# Mutating a nanobody against a glycoside hydrolase

The target, a glycoside hydrolase family protein from Gammaproteobacteria: MARLNEVQAGGANVLRFLDLIAFSEGTSPVAGSDDGYNVLYGRGLFTGYQDHPRRKLTFPINGKPVTSTAAGRYQLLERYWDAYRVSLRLQGGFTPENQDRVALQQVRECRALDDIKAGRIQQAIAKCSNIWASFPGNAYGQNPHQLEKLLAQWRKLGGVLA

The starting nanobody, or binder: QVQLQESGGGLEQAGDSLRLSCAASGLTFVLYSFGWFRQAPGKEREFVAYIDDEDGSTYYTNSVKGRFTISRDNAKNTVYLQMNSLKPEDTAVYYCARLIGSGYSSSTERYDYWGQGTQVTVSS

Computed backbone of the complex, before any changes:
Amino acid sequence: MARLNEVQAGGANVLRFLDLIAFSEGTSPVAGSDDGYNVLYGRGLFTGYQDHPRRKLTFPINGKPVTSTAAGRYQLLERYWDAYRVSLRLQGGFTPENQDRVALQQVRECRALDDIKAGRIQQAIAKCSNIWASFPGNAYGQNPHQLEKLLAQWRKLGGVLA
Amino acid sequence: QVQLQESGGGLEQAGDSLRLSCAASGLTFVLYSFGWFRQAPGKEREFVAYIDDEDGSTYYTNSVKGRFTISRDNAKNTVYLQMNSLKPEDTAVYYCARLIGSGYSSSTERYDYWGQGTQVTVSS
């Protein structure tokens, strides 16, 4: 569950959407993790929140090697952490709360925040698909089974659809 | 919230130079790629120039190559278009826009935040 409160996030639906991102990225389900906040690319764990772990890891995706620095509950790249820490004037490290703050700003920059508050979750998922690859986008041949799975999870989280 | 604001347009004579600015706010500027587009009266909005967020690579439509230069200043959250050797056919409203996602594109549907535009008029 996201660590910001409703006031900090701007509503209950916004918190539920952060939880949906974590579900979709496969981080919050990782056994023994701190609710996904200490998950590396490839689902290993890291220790301590003093900084982004900054580990380049390579795993096969559809038989091809893919290298990433993604880390934390929302799988944030090292370069994005460095940029958002400055632009949001974040205090402290790569804490669960700061991971939430960055993800929230990414949602805002995707133009999805109003959709989320209004319960237009399909639209929000599509807008955010350029940030989180596990989200189906607007392009032809998007995975309708994945969208159905995400909408089912949204309802399970107590999210309201418009 | 996210805003792009163009400035620097005006009336110029052929052969003159002009620099356009596009100030961005409400977004983490360094992480995004931007394009300049223009629209002459009665015509569709057309691609002019592009600058990439990662390596600073630039692309130009053929009619402006060698005359126009796109650049960015990450400290000022600003994109520039330096326009040299202006021609009457450069007369248009100039728009800056933010690319959706990554990877160069000259297609307007790949951009989701647009400025309000700045008028450039070039007399012969």
């Amino acid at each position: 569950m996201a660590r910001l409160n409703e006031v900090q996030a701007g509503g209950a639906n916004v918190l539920r959407f952060l939880d949906l991102i974590a579900f979709s990225e496969g981080t919050s389900p990782v056994a023994g993790s701190d609710d996904g906040y200490n998950v590396l690319y490839g689902r290993g764990l890291f220790t301590g929140y003093q900084d982004h772990p900054r580990r380049k890891l390579t795993f096969p995706i559809n038989g091809k090697p893919v290298t990433s620095t993604a880390a934390g509950r929302y799988q944030l790249l090292e370069r994005y952490w460095d940029a958002y820490r400055v632009s949001l004037r974040l205090q402290g490290g790569f804490t669960p709360e700061n991971q939430d703050r960055v993800a929230l700003q990414q949602v805002r920059e995707c133009r999805a925040l109003d959709d989320i508050k209004a319960g237009r979750i399909q639209q929000a998922i599509a807008k955010c698909s350029n940030i989180w690859a596990s989200f189906p986008g607007n392009a032809y041949g998007q995975n309708p089974h994945q969208l159905e799975k995400l909408l089912a999870q949204w309802r399970k989280l107590g999210g309201v659809l418009a | 919230q996210v805003q792009l604001q163009e400035s620097g347009g005006g009336l110029e004579q052929a052969g003159d130079s002009l620099r356009l600015s596009c100030a961005a706010s409400g977004l983490t500027f360094v992480l995004y790629s931007f394009g300049w587009f223009r629209q002459a009266p009665g015509k569709e909005r057309e691609f002019v120039a592009y600058i990439d967020d990662e390596d600073g690579s630039t692309y130009y439509t053929n009619s402006v190559k060698g005359r126009f230069t796109i650049s960015r200043d990450n400290a000022k959250n600003t994109v520039y278009l330096q326009m040299n050797s202006l021609k009457p056919e450069d007369t248009a409203v100039y728009y800056c826009a933010r690319l959706i996602g990554s990877g160069y594109s000259s297609s307007t549907e790949r951009y989701d935040y647009w400025g309000q535009g700045t008028q450039v008029t070039v007399s012969s």

The site is largely helical. Target R79, Y80, A83, Y84, S87 and E109 lie in helices and meet the binder's CDR1 and CDR2 loops, while target R111 lies in a loop and meets CDR3. Residues are numbered sequentially along each chain, not by an antibody scheme.

All structures and binding changes here are computed, not measured. Each variant adds one binder mutation to the best design so far and is compared with that design.

## 1. G26->V

Would G26->V be predicted to loosen the binder's grip?

Result: Yes, greatly.

G26 in CDR1 only grazes target Q105 and E109, yet with valine the binder cannot be placed reliably. Such faint contacts do not explain the loss. The loop may need glycine's small size or backbone freedom.

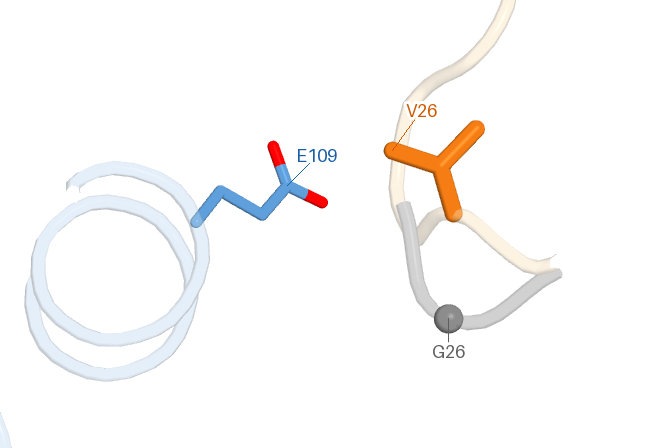
G26->V overlaid on the earlier design's pose near target E109, with the old side chain gray, the new one orange and target residues blue. Each close-up shows one of several predicted models, with close polar atoms joined by dashes; the description keeps to bonds found in a majority of the models.

## 2. T28->I

Predicted gain, loss or no change from T28->I?

Result: A large loss.

T28 in CDR1 rests against target A83, Y84 and S87, hydrogen-bonds to S87 and E109, and also reaches E109 through its backbone. Isoleucine is bulkier and has no hydroxyl, and no dependable binding pose emerges. The missing side-chain hydrogen bonds are a likely cause.

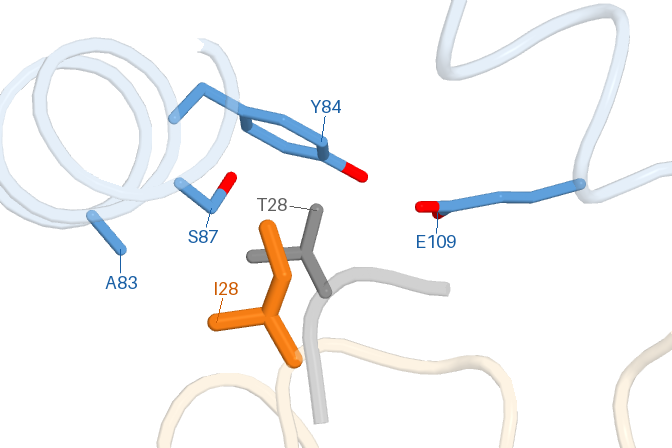
T28->I with target A83, Y84, S87 and E109.

## 3. Y32->S

True or false: the Y32->S variant is predicted to bind less tightly than the best design so far.

Result: True, much less tightly.

Y32 in CDR1 lies against target E109 and hydrogen-bonds to it. With serine, the binder's placement becomes uncertain. Serine keeps a hydroxyl, but probably cannot reach as far or replace the ring's surface.

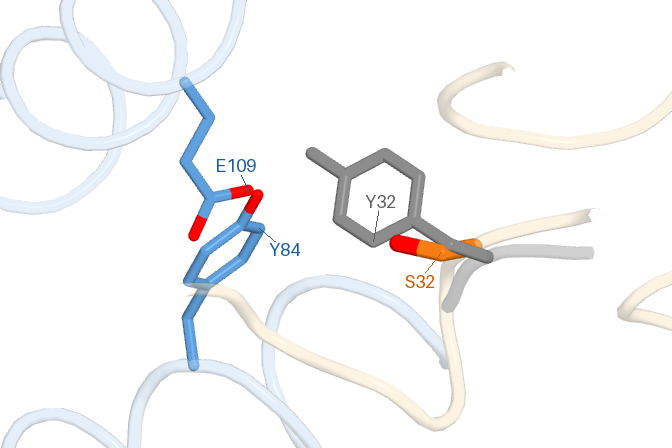
Y32->S with target Y84 and E109.

## 4. T28->V

Only variants with better predicted binding fit the budget. Does T28->V qualify?

Result: It does not; predicted binding falls sharply.

Valine is nearly threonine's shape, with a methyl in place of the hydroxyl, yet it too gives no trustworthy pose. Isoleucine's bulk is therefore unlikely to be the whole story. Both mutations remove the group that bonds to target S87 and E109.

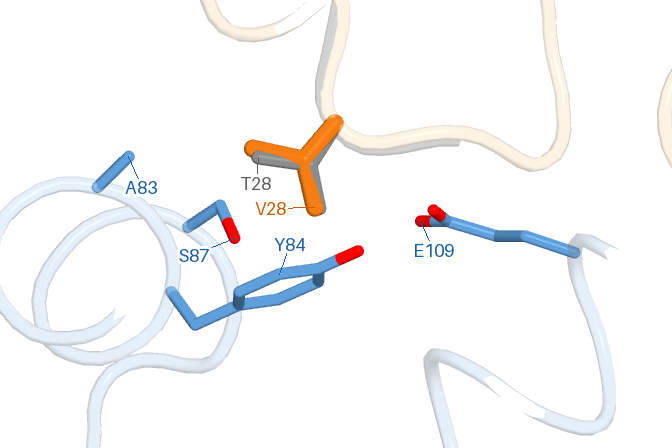
T28->V with target A83, Y84, S87 and E109.

## 5. D112->W

If the D112->W variant were made, would it be expected to lose grip?

Result: Yes, by a wide margin.

D112 in CDR3 sits against target R111 and makes a backbone hydrogen bond to it. With tryptophan, the complex is no longer modelled with confidence. A small acid suits an arginine neighbour, so the lost charge may matter, as may the large ring.

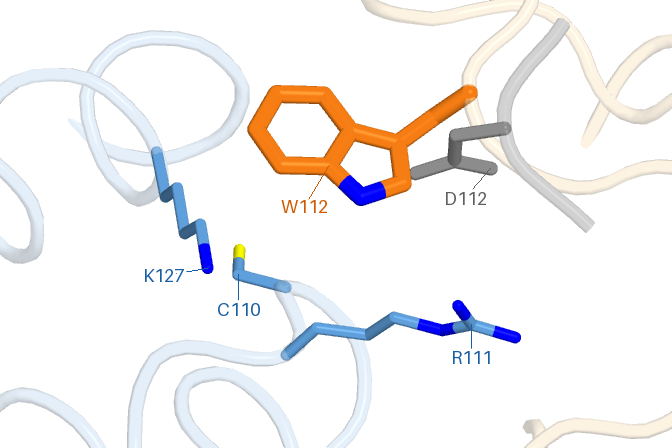
D112->W with target C110, R111 and K127.

## 6. L31->K

Does L31->K bring a gain, a loss or no change in predicted binding?

Result: A heavy loss.

L31 in CDR1 nestles among target R79, Y80, A83 and Y84, a largely nonpolar patch. The lysine variant finds no convincing pose. Its positive charge is probably costly to bury there, particularly beside R79.

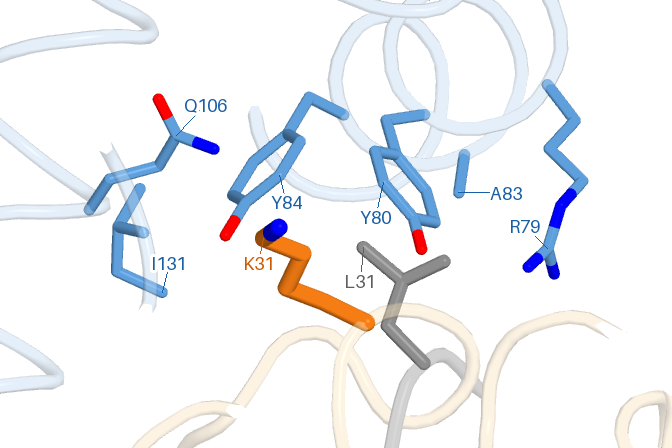
L31->K with target R79, Y80, A83 and Y84 among the surrounding residues.

## 7. D112->N

True or false: D112->N weakens predicted binding.

Result: True, and severely.

Asparagine is close to aspartate in size and could in principle keep the backbone bond to target R111, but the binder's position is again unresolved. Both replacements remove the negative charge, which may attract R111 or steady CDR3. No salt bridge appears in the starting model, so this is tentative.

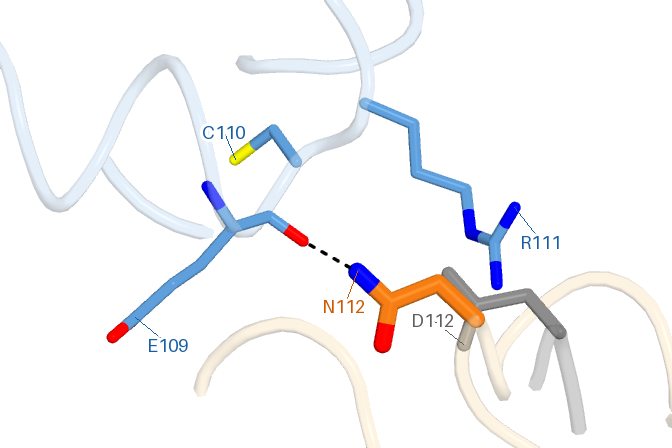
D112->N with target E109, C110 and R111.

## 8. G26->D

The budget covers only predicted improvements. Does G26->D make the cut?

Result: No; predicted binding drops steeply.

Aspartate puts an acid where glycine brushes target Q105 and E109, and no reliable pose results. Repulsion from E109 could contribute, but neutral valine fares badly too. A need for glycine's compactness or flexibility would account for both.

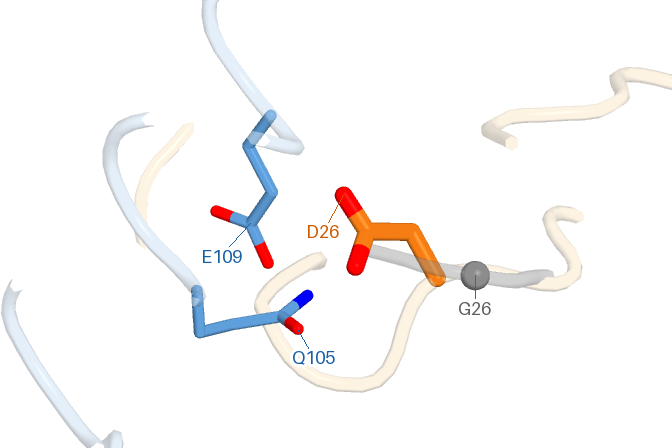
G26->D overlaid on the earlier design's pose, with target Q105 and E109.

## 9. I100->K

Would the I100->K variant have a looser modelled grip?

Result: No, a much tighter one.

I100 in CDR3 makes only glancing contact with target N130. Lysine lies against N130 and hydrogen-bonds to the backbone of target A126, so its length and amine appear to suit this polar spot. Elsewhere, the binder's framework residue V2 gains contact with target E109 and R111, and binder E54 settles against target R79, which may add to the gain. K100 is carried forward.

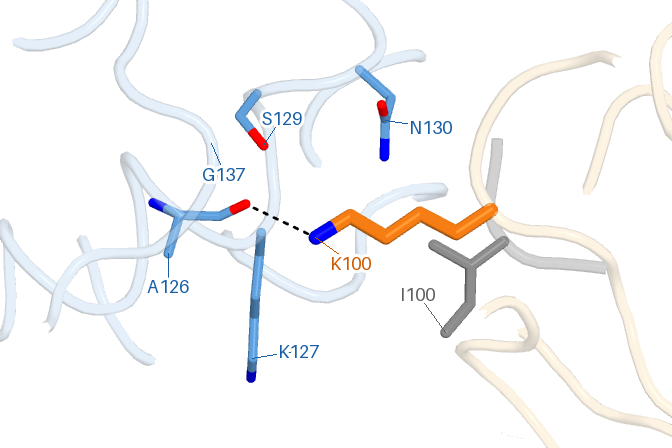
I100->K with target A126, K127, S129, N130 and G137.

## 10. R98->Y

Predicted gain, loss or no change from R98->Y?

Result: A loss.

R98 in CDR3 hydrogen-bonds to the backbone of target E109, whereas tyrosine only skims E109 and R111. Binder K100 leaves target N130 to touch Y80, hydrogen-bond to Y84 and form a salt bridge with E109, while binder L31 loses target R79. The new contacts apparently fail to make up for the old ones.

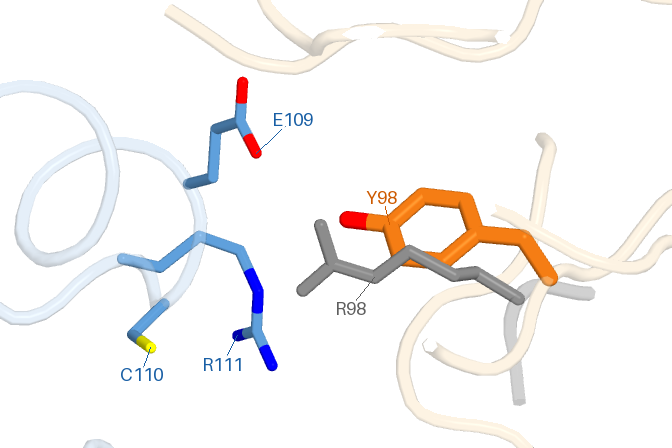
R98->Y with target E109, C110 and R111.

## 11. Y113->M

True or false: the Y113->M variant is expected to bind less tightly than the best design so far.

Result: False; it is predicted to bind more tightly.

Both side chains at this CDR3 position lean on target R111, so that contact alone does not explain the gain. Elsewhere, binder V2 now touches target R108, and the backbone of binder G26 hydrogen-bonds to target Q105. The slimmer, more flexible methionine may let these parts settle closer. M113 is carried forward alongside K100.

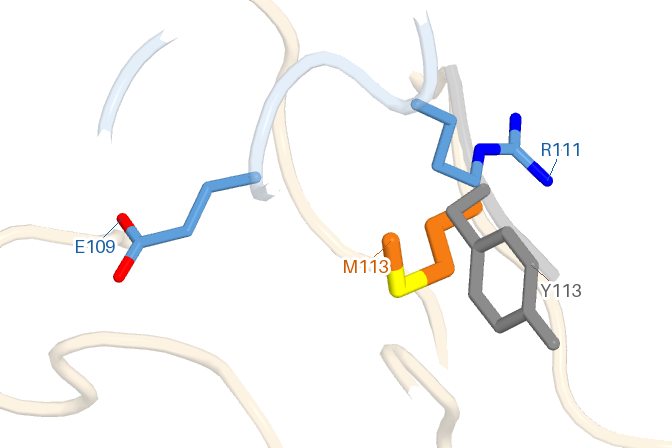
Y113->M with target E109 and R111.

## 12. R98->P

With funds only for variants predicted to bind better, is R98->P eligible?

Result: It is not; predicted binding falls a long way.

In the best design so far, R98 bonds to the backbone of target E109 despite lying near the like-charged target R111. Proline keeps no consistent target contact, and binder V2 loses target R108. As with tyrosine, the lost hydrogen bond probably hurts, and proline may also distort the base of CDR3.

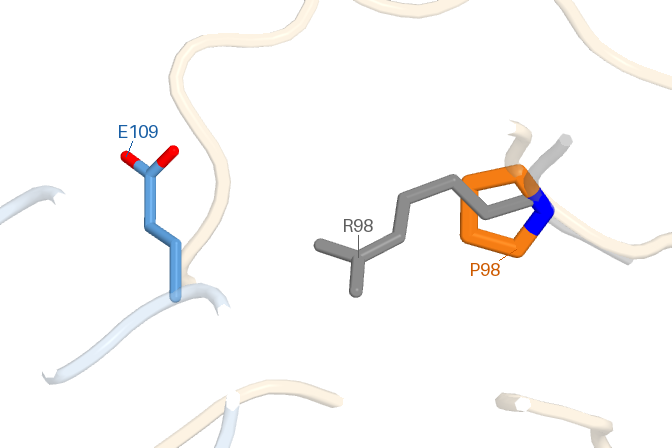
R98->P with target E109.

## 13. L27->D

Is L27->D expected to slacken the binder's hold?

Result: Yes, drastically.

L27 in CDR1 presses against target E109. Aspartate swaps that nonpolar surface for a negative charge near another acid, and the binder cannot be positioned with confidence. Lost packing is a plausible cause, perhaps compounded by repulsion.

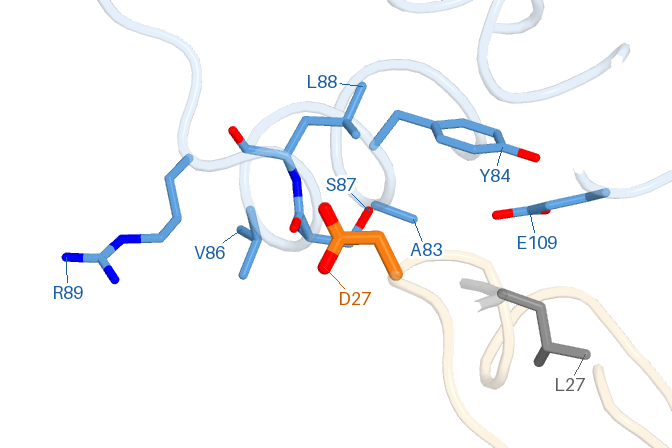
L27->D overlaid on the earlier design's pose, with target Y84, S87, L88 and E109 among the nearby residues.

## 14. T28->V

With K100 and M113 in place, is T28->V a predicted gain, a loss or no change?

Result: A large loss.

This time a pose is available to inspect. Valine keeps the packing against target A83, Y84 and S87 and the backbone bond to E109, but the side-chain hydrogen bonds to S87 and E109 vanish. Binder V2 also loses target E109. With shape preserved, this strongly suggests that the hydroxyl matters.

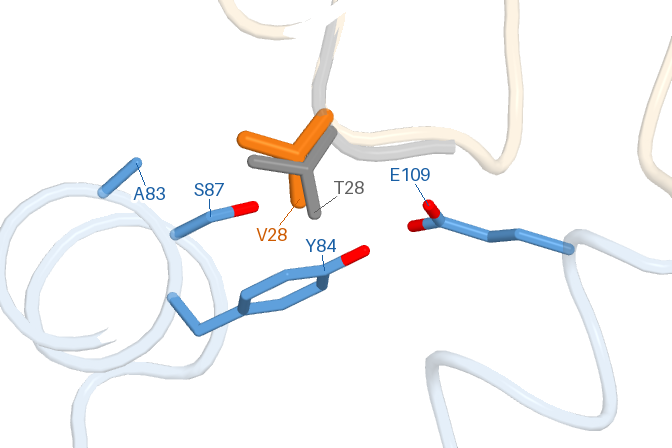
T28->V in the K100, M113 design, with target A83, Y84, S87 and E109.

## 15. Y32->N

True or false: Y32->N lowers predicted affinity.

Result: True.

Asparagine hardly reaches target E109, giving up tyrosine's hydrogen bond and close packing, and binder V2 loses E109 too. As with serine, polarity seems insufficient without length. The loss is milder than serine's, but the parent designs differ, so the two cannot be ranked directly.

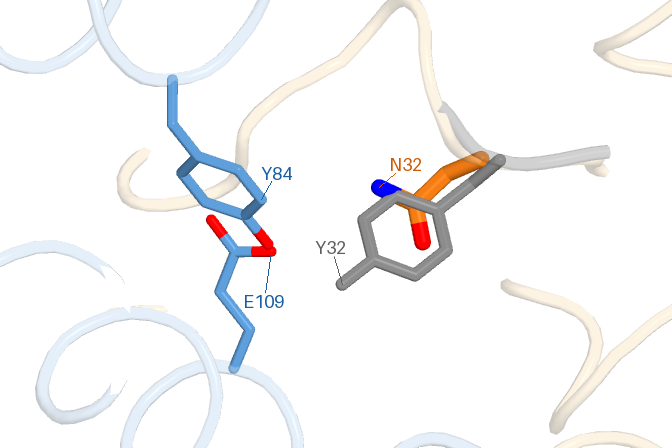
Y32->N with target Y84 and E109.

## 16. D53->I

Only a predicted gain justifies the cost. Does D53->I qualify?

Result: It does not; predicted binding goes down.

D53 in CDR2 forms a salt bridge with target R79. Isoleucine cannot pair with that charge and makes no lasting target contact. Binder L31 also loses target R79, and binder V2 loses target E109. The neighbouring acid, binder E54, appears insufficient on its own.

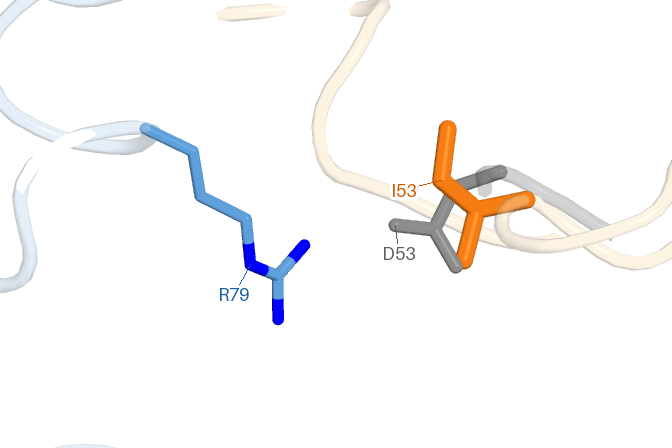
D53->I with target R79.

## 17. L27->A

Would L27->A be predicted to weaken the grip?

Result: Yes, greatly.

Alanine removes most of the side chain that meets target E109, and no credible pose remains. It adds no charge, so repulsion cannot explain both this result and aspartate's. Leucine's nonpolar bulk probably matters, either against the target or in shaping CDR1.

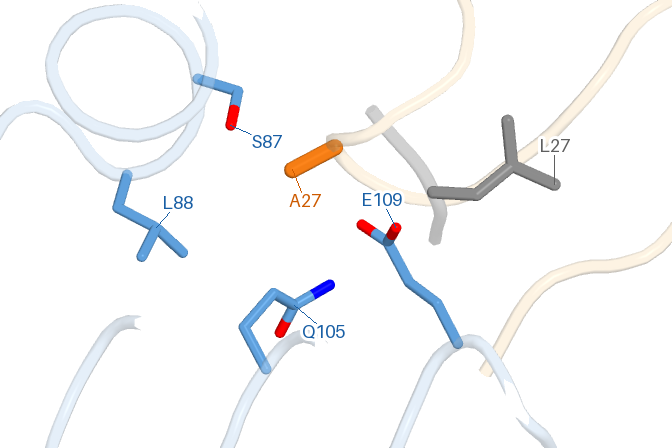
L27->A overlaid on the earlier design's pose, with target S87, L88, Q105 and E109.

## The final design

The best design overall carries I100->K and Y113->M: QVQLQESGGGLEQAGDSLRLSCAASGLTFVLYSFGWFRQAPGKEREFVAYIDDEDGSTYYTNSVKGRFTISRDNAKNTVYLQMNSLKPEDTAVYYCARLKGSGYSSSTERYDMWGQGTQVTVSS

Its interface is modelled with confidence, and it is predicted to bind far better than the start. K100 still lies against target N130, although its hydrogen bond to A126 is not among the final contacts.

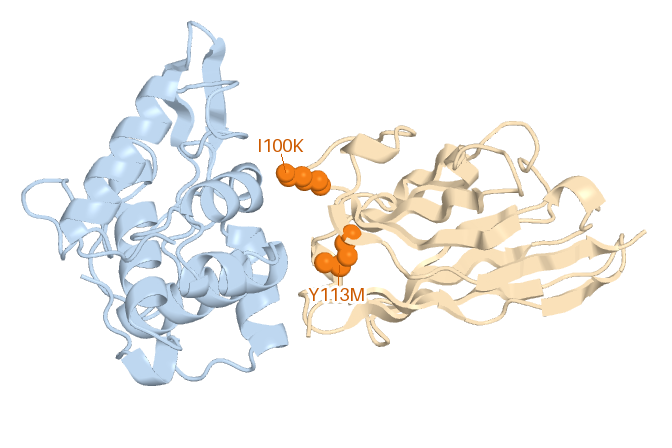
The whole final complex, with the target pale blue, the binder pale orange and the side chains that differ from the start as orange spheres.

## What this target wants

The predictions favor a binder that surrounds target E109. Binder T28 supplies a hydroxyl to E109 and S87, Y32 a long aromatic hydrogen-bonding side chain, L27 nonpolar bulk, and R98 a hydrogen bond to the E109 backbone. Beside them, they favor glycine at binder position 26 and leucine at 31, against the target's Y80, A83 and Y84 patch.

Around this core, the predictions favor acids near the target's arginines: binder D53 at R79, joined by the untested E54, and D112 near R111. The modelled gains come from CDR3, with a long, polar lysine at 100 by target N130 and a flexible methionine at 113 against R111.

They argue against adding a side chain at binder position 26, shrinking 27 or 32, removing the hydroxyl at 28, putting a positive charge at 31, giving up the arginine at 98, or neutralizing 53 or 112. Even near matches in shape, such as T28->V and D112->N, carry a large predicted cost.